How does an antibody grip a surface that is part greasy and part charged? Nonpolar patches reward close-fitting side chains that displace water, while charges and backbone groups need a partner in return for the water they lose. Our target, a MoaD/ThiS family protein from Thermaerobacter, sets both tasks at once, on a site built from helices, strands and loops.

The target sequence: MQFRVRLGPDLARAAGVPVAVVEAPIETTVEQILLRLGEDYPALREALSTALLVAGGRVLGRREVVPAGVDLALLQPMAGGQGGG

The starting antibody Fv: VH: DVQLQESGPSLVKPSQTLSLTCSVTGDSLTADIWSWIRKFPGNRLEYMGFVTVRGITDYNPSLKSRISITRDTSKNQYYLDLNSVTTEDTATYYCANTNSGYWGQGTLVTVSA VL: DIVLTQSPATLSVTPGNSVSLSCRASQSVDEFLHWYQQKSHESPRLLIKYSDELESGIPSRFSGSGSGTDFTLSINSVETEDFGMYFCQQSDDLPLTFGGGTKLEIK

Co-folded model of the target and the binder:
């Protein structure tokens, strides 16, 4: 099935799209979705180790099954202070 | 540099399938998203959809029932199929890499009985 | 879909003068607004990305500004090779959309 993941601003710049699309089985974990995102969108790979997958305003755990049919967002935790580009 | 070249028929009859090929050459190893965009008479541009390195697609909802975008990584080629065409599908068709801003030269496809 | 409205539709200018082209979005696109030039019989050419970032190889007489809904492409001292079509494009949401274009022509 197709998961649509809205990207936070820095991730959207890196990927070149506002929404990442991923194909995965219906009972796929967050960790597996992130792995597929890195395979489909190589520009995101480094960010995915610290990225947070959010559904309905709640951060999903890495081993948690991603719910189908809900709005998903991928965010980076704030690292404090601004880094170079 | 990356070079993109569209190829395919210039004339297609209504109700048939328009099929185009995008051939990519040059230094494209970092590109991960390949799009099809068309320009109608009168200069209106329409995003049609994209395909990722792994073959994942997104389509403009206006075309979703009629469009298919695929790729062959061994040939470094990307394909557009647009089903059930009408004269309103007459346009110049471009393949593009949206991340890098590289566009092909475009190919005019006329849909006419 | 996010609608981008460009104005004016046609802009006549004498070379050497400066011009500004407008793009207005139907909802905020933050900085995710890009500008293309398309000359007759050529492919679109990316000029400005993310509202104000000049693409490599584009002359410095081109500049961009704006965020949210109102964006401007400025050309200082228009040169004869600048005549053609200019399009804005947003990348804040799918589907990606383009403005209707501004034709820049010699006065």

Every structure and every shift in binding here comes from computation, and none from measurement. Antibody residues carry HC or LC, for heavy or light chain, and residues without a prefix belong to the target. Numbering runs sequentially along each chain, without an antibody numbering scheme. Each variant is made from the incumbent, the best design so far, and compared with it.

What does HC T98E, in CDR-H3, do to the starting design? Predicted binding is essentially unchanged. The threonine only grazes the target's loop residue G16, and so does the glutamate, whose charge finds no partner. A salt bridge appears elsewhere, between HC R54 and E39, without a net benefit. The starting design remains the incumbent.

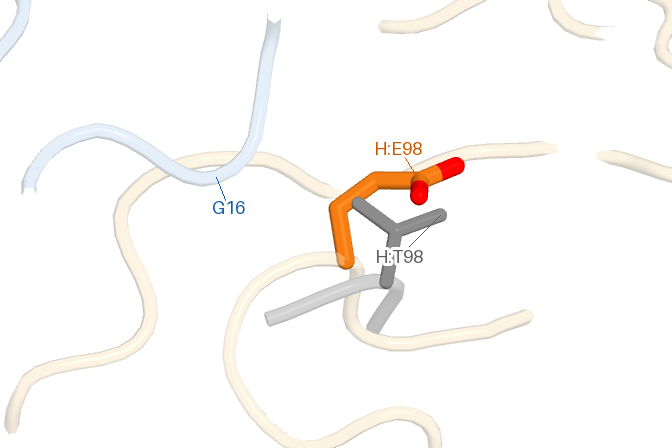
HC T98E beside the target's G16, with the old side chain gray, the new one orange and the target blue. Only one of the repeated predictions is pictured each time, with dashes for its possible hydrogen bonds; the discussion ignores those that don't recur across predictions.

How about HC T30S, which removes a methyl group in CDR-H1? By the model, this variant is about as likely to bind as the incumbent, which stays. The threonine has no lasting contact with the target, and the serine merely brushes P42. HC R54 picks up a salt bridge with D40, but the substituted position itself seems too peripheral to matter much.

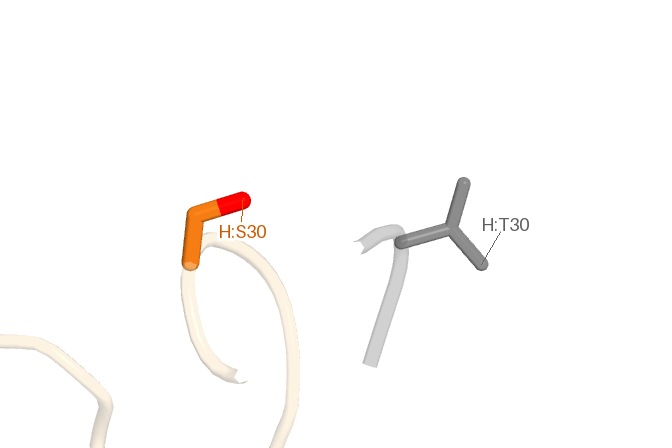
HC T30S, with the old binder laid onto the new pose and no target residue close enough to draw.

What follows from HC D58G, in CDR-H2? Predicted binding is reduced, and the substitution is dropped. The aspartate forms a salt bridge with R4 and rests against V21, both on target strands. Glycine has no side chain for either job, and it can loosen a backbone too. Those losses are a reasonable explanation, although the variant's pose is too uncertain to say what takes their place.

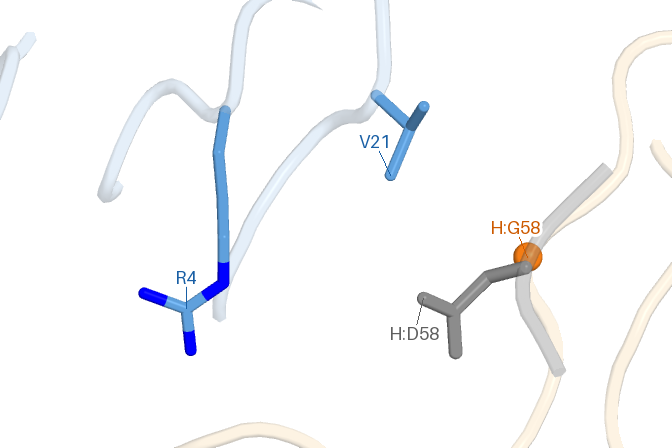
HC D58G with the target's R4 and V21.

And LC S91T, which adds a methyl group in CDR-L3? The prediction hardly moves, so the incumbent stands. Serine and threonine both sit at the fringe of P18. The extra carbon apparently neither fills a useful space nor gets in the way.

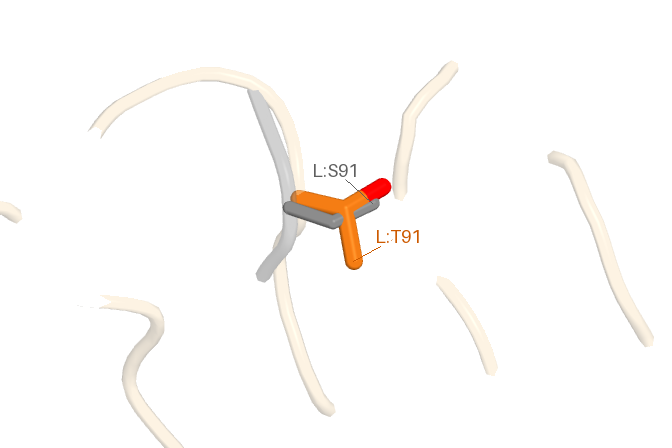
LC S91T, with no target residue near enough to be drawn.

What do we get from two substitutions in that loop, LC D92N + LC L96F? This variant is more likely to bind, by the model, and becomes the incumbent. LC 92 hydrogen bonds to R6 through its backbone, so that bond survives the change from acid to amide. At LC 96, leucine lies against P18, whereas phenylalanine covers V17 as well. Nearby, LC F32 gains contact with R13. A broad ring suits a nonpolar valine and proline, which makes the phenylalanine an attractive explanation, but the two substitutions arrive together and we cannot divide the credit.

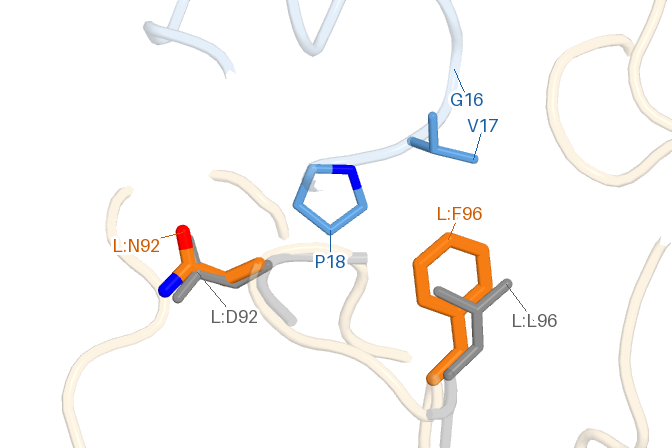
LC D92N + LC L96F with the target's G16, V17 and P18.

What happens with LC L94T + LC F96Y? Predicted binding falls sharply, and the model cannot place the variant with any certainty. In the incumbent, LC L94 leans on P18 and LC F96 spans V17 and P18. Each substitution brings a hydroxyl to this nonpolar patch, and threonine also has a shorter reach than leucine. Burying a hydroxyl without a partner is costly, which may be the trouble, though either substitution or both could be responsible. Neither is kept.

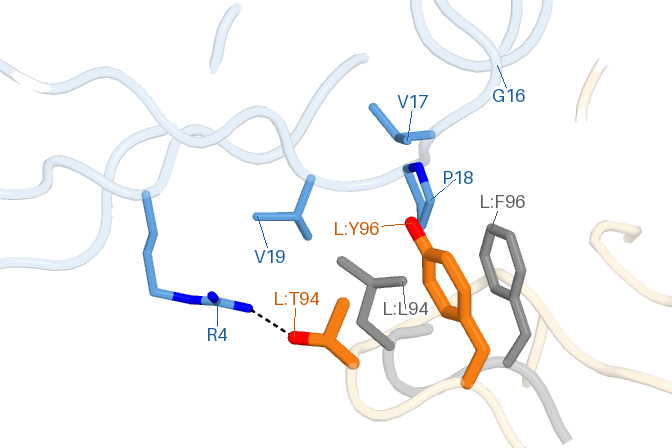
LC L94T + LC F96Y with the target's R4, G16, V17, P18 and V19.

Back in CDR-H2, what comes of HC V53A + HC I56V, each a step down in size? Predicted binding is greatly improved, and we have a new incumbent. Valine at HC 53 has no stable contact, but alanine settles against D40 and P42 and makes a backbone-to-backbone hydrogen bond with D40. At HC 56, isoleucine touches V21 and D40, while valine lies along the strand at V21, V22 and E23.

The neighbours respond as well. HC T52 now meets D40 and hydrogen bonds to it, and HC F50 reaches V21, although HC I33 loses V17. The inference is that less bulk lets the whole loop seat closer to the target. How much each substitution contributes remains open.

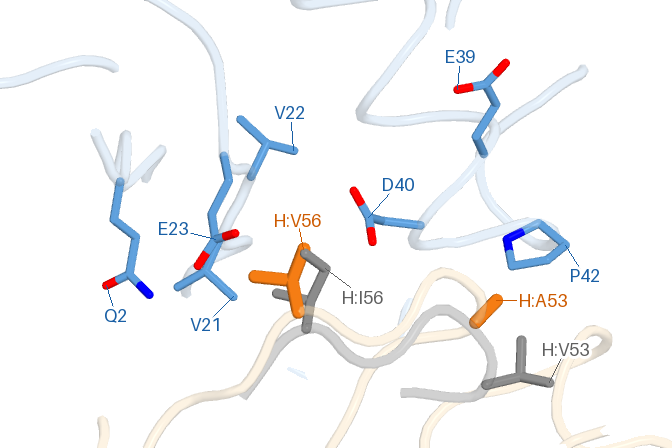
HC V53A + HC I56V with the target's Q2, V21, V22, E23, E39, D40 and P42.

How does HC T98E fare on this incumbent? This time the variant is less likely to bind, by the model, and is set aside. The threonine now has no regular contact, and the glutamate again just skims G16. These contacts do not explain why a previously neutral substitution carries a cost, but the result warns us that an outcome can depend on the rest of the design.

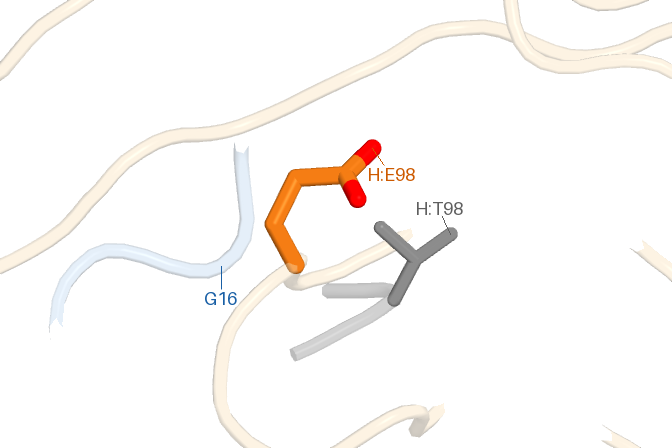
HC T98E with the target's G16.

What is the effect of LC Y50S, in CDR-L2? It brings a large reduction in predicted binding. The tyrosine lies against R13, on a target helix, and serine scarcely reaches it. An aromatic ring offers arginine a broad face, for both its carbon chain and its flat charged tip, and losing that face probably accounts for much of the drop. Elsewhere HC V56 loses V22, and a new hydrogen bond from HC N99 to the A14 backbone does not compensate. The tyrosine stays.

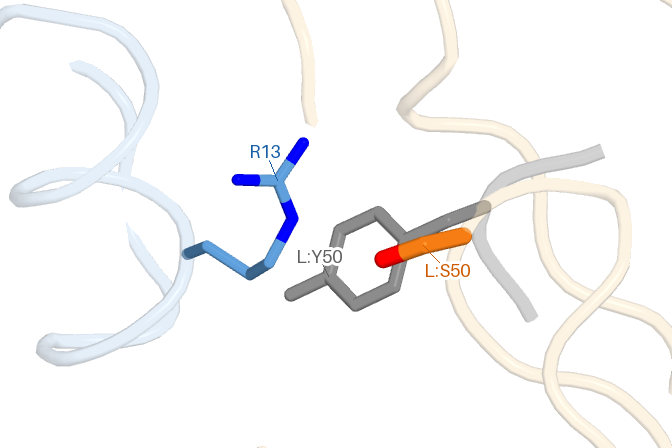
LC Y50S with the target's R13.

What about HC F50L, in CDR-H2? Predicted binding is improved, and the leucine is carried forward. Yet phenylalanine contacts V17 and V21, while leucine retains only a glancing touch on V17, and HC V56 loses V22. The contacts do not account for this gain. Perhaps the smaller side chain relieves crowding, but that is conjecture.

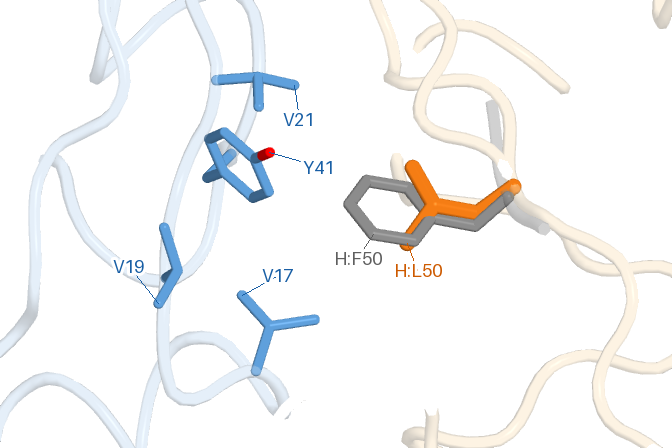
HC F50L with the target's V17, V19, V21 and Y41.

What does one added hydroxyl do in LC F32Y, in CDR-L1? By the model, the variant is much less likely to bind, so the incumbent holds. Phenylalanine fits against the target helix at P9, A12 and R13, whereas tyrosine keeps only a faint contact with P9. Proline and alanine side chains offer no hydrogen bond to a hydroxyl, and there may be no room for it either. The ring appears to be pushed off its seat.

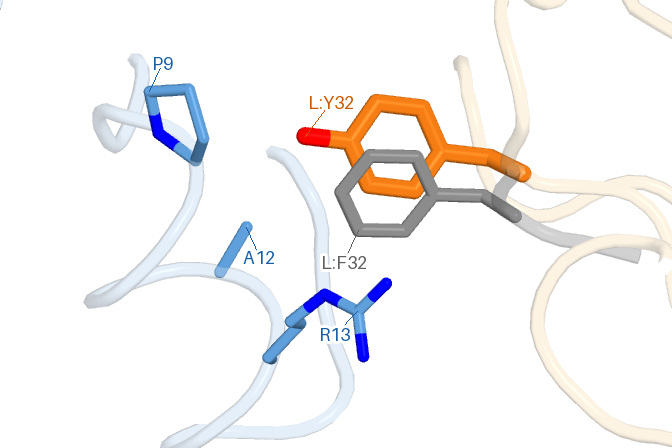
LC F32Y with the target's P9, A12 and R13.

Where does HC R54G + LC S91T leave us? Predicted binding drops steeply, and both are discarded. The arginine, in CDR-H2, lies along E39 and D40 and forms salt bridges with them, despite also touching the like-charged R36. Glycine hydrogen bonds to E39 and D40 through its backbone but offers these acids no positive charge. LC 91 stays at the edge of P18. Since LC S91T alone was neutral, admittedly on an earlier incumbent, the missing arginine is the likelier cause.

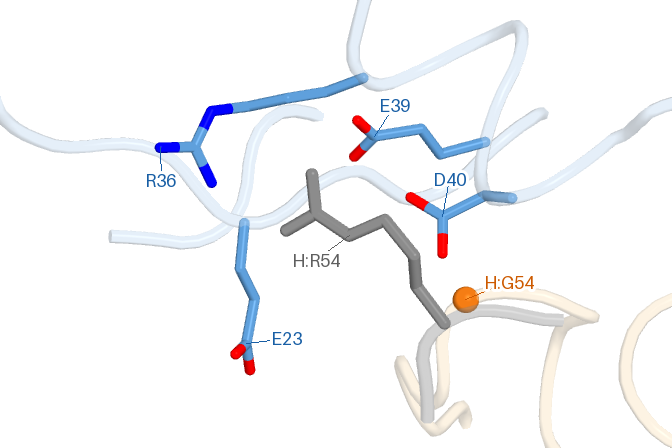
HC R54G with the target's E23, R36, E39 and D40.

How does the model judge LC D93E + LC F96L? It finds the variant less likely to bind, and the incumbent is retained. The aspartate has a salt bridge with R6, but the longer glutamate only brushes R6 and P18, so keeping a charge does not guarantee keeping its pairing. Leucine at LC 96 gives up V17 and most of the contact with P18. HC N99 trades its hydrogen bond to the A15 backbone for contact with G16, and LC L94 picks up V19. The result fits a preference for phenylalanine at LC 96, but the lost salt bridge could equally explain it.

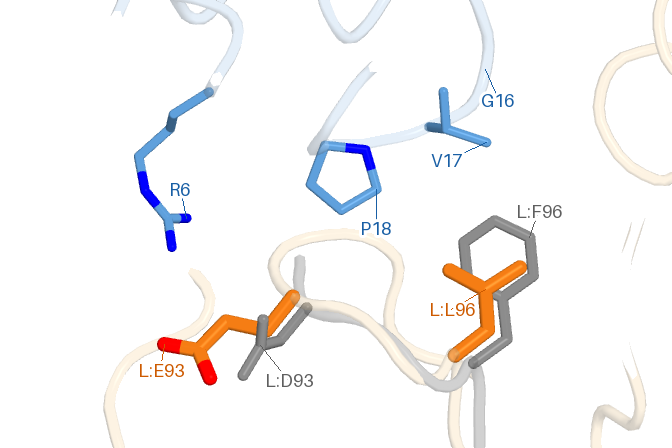
LC D93E + LC F96L with the target's R6, G16, V17 and P18.

In CDR-H3, what does HC N99K bring? Predicted binding improves, making this variant the incumbent. Asparagine hydrogen bonds to the backbone of A15. Lysine bonds to the backbone of A14 instead and lays its chain against G16. Here the target helix gives way to a loop, and the end of a helix typically exposes carbonyl oxygens that welcome a positive donor. That would suit lysine well, even with no acidic partner.

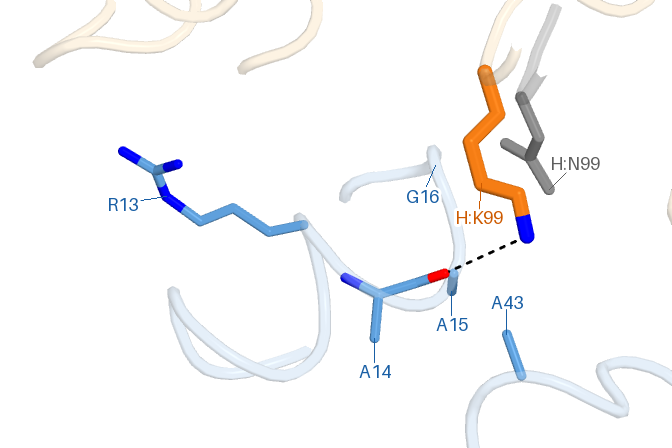
HC N99K with the target's R13, A14, A15, G16 and A43.

What does HC A31L change in CDR-H1? Very little: the variant is about as likely to bind, by the model, and is not adopted. Alanine grazes P42 and leucine does no more. The added nonpolar bulk seems to find nothing to cover.

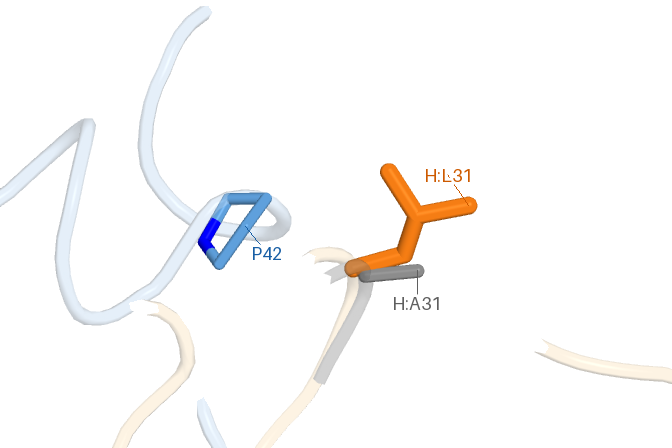
HC A31L with the target's P42.

And if we combine HC A31R + LC E31D, one in each chain's first CDR? Predicted binding stays level, and so the incumbent remains. Arginine at HC 31 makes the same marginal contact with P42 as alanine. At LC 31, the shorter aspartate preserves the glutamate's salt bridge with R13. This pairing appears to accept either length of acid, whereas the one with R6 was lost in the variant that lengthened LC D93.

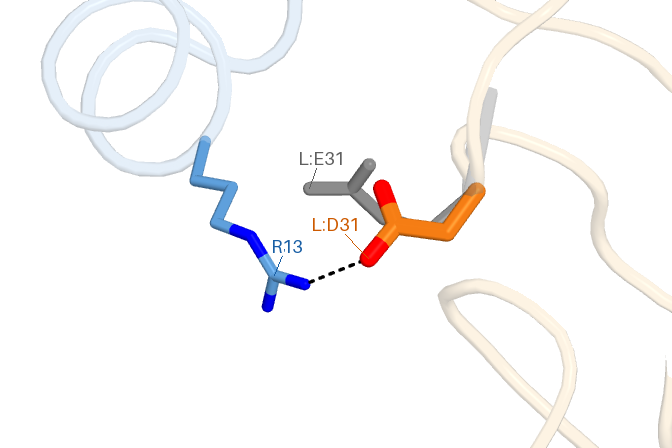
LC E31D with the target's R13.

What is the outcome of HC A53H, in CDR-H2? The model makes this variant far less likely to bind, and alanine is kept. Alanine sits close against D40 and P42, with its backbone bonded to that of D40. Histidine loses all of this and only skirts E39. HC D58 also loses V21, while HC K99 gains A15. Valine and histidine both fail to make alanine's contacts, suggesting that the backbone can approach only when this side chain is small.

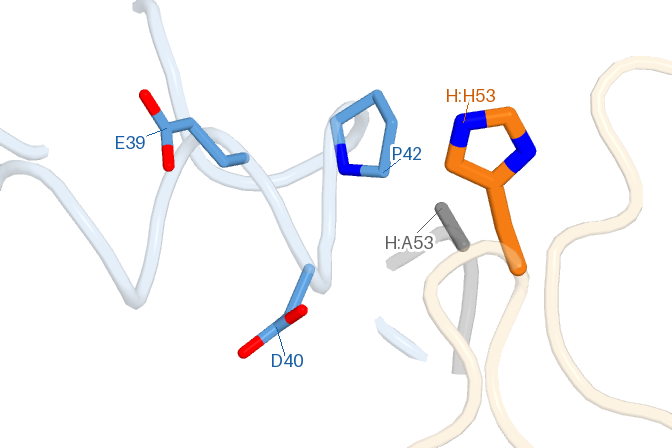
HC A53H with the target's E39, D40 and P42.

What does HC K99L do? Predicted binding is strongly reduced, and the substitution is rejected. Lysine's hydrogen bond to the A14 backbone and its contact with G16 both vanish, and leucine finds no steady replacement. Asparagine and lysine can each donate a side-chain hydrogen bond, while leucine cannot, so a donor seems to be what anchors this position.

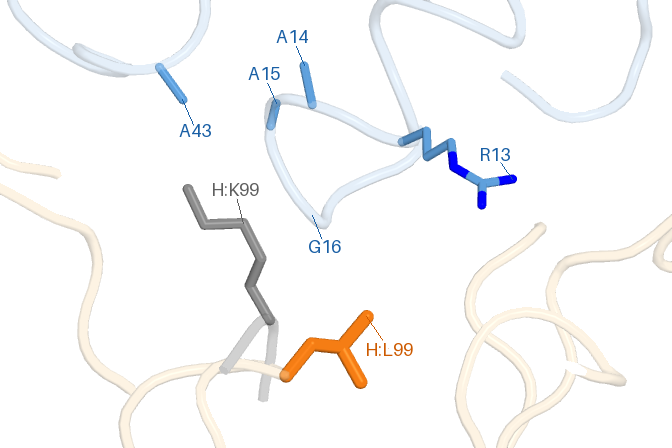
HC K99L with the target's R13, A14, A15, G16 and A43.

The best design overall therefore carries HC F50L + HC V53A + HC I56V + HC N99K + LC D92N + LC L96F. Its modelled interface is confident, and its predicted binding is much improved over the start.

Its sequence: VH: DVQLQESGPSLVKPSQTLSLTCSVTGDSLTADIWSWIRKFPGNRLEYMGLVTARGVTDYNPSLKSRISITRDTSKNQYYLDLNSVTTEDTATYYCANTKSGYWGQGTLVTVSA VL: DIVLTQSPATLSVTPGNSVSLSCRASQSVDEFLHWYQQKSHESPRLLIKYSDELESGIPSRFSGSGSGTDFTLSINSVETEDFGMYFCQQSNDLPFTFGGGTKLEIK

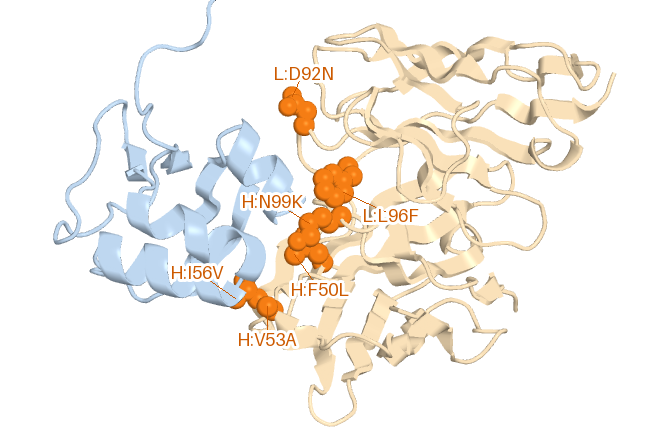
The whole final complex, with the target pale blue, the binder pale orange and the side chains that differ from the start as orange spheres.

So what does this target want? On the light chain, the predictions favor nonpolar cover for V17 and P18, supplied by LC L94 and LC F96, and aromatic rings against the helix bearing R13, with phenylalanine at LC 32 and tyrosine at LC 50. The target's arginines are met by acids: HC D58 for R4, LC D93 for R6, and LC E53 with either acid at LC 31 for R13.

On the heavy chain, they favor a compact CDR-H2, with HC L50, HC A53 and HC V56, in which HC T52 and the HC A53 backbone bond to D40 and HC R54 supplies positive charge beside E39 and D40. HC 99 does best with a long donor, lysine, reaching the backbone of A14.

The predictions argue against bulk at HC 53, a hydroxyl on the ring at LC 32, a purely nonpolar side chain at HC 99, an acid at HC 98, and stripping the side chains from HC 54, HC 58 or LC 50. More tentatively, they discourage polar groups over V17 and P18. The substitutions tried at HC 30, HC 31 and LC 91, on the rim of the site, offer little to gain.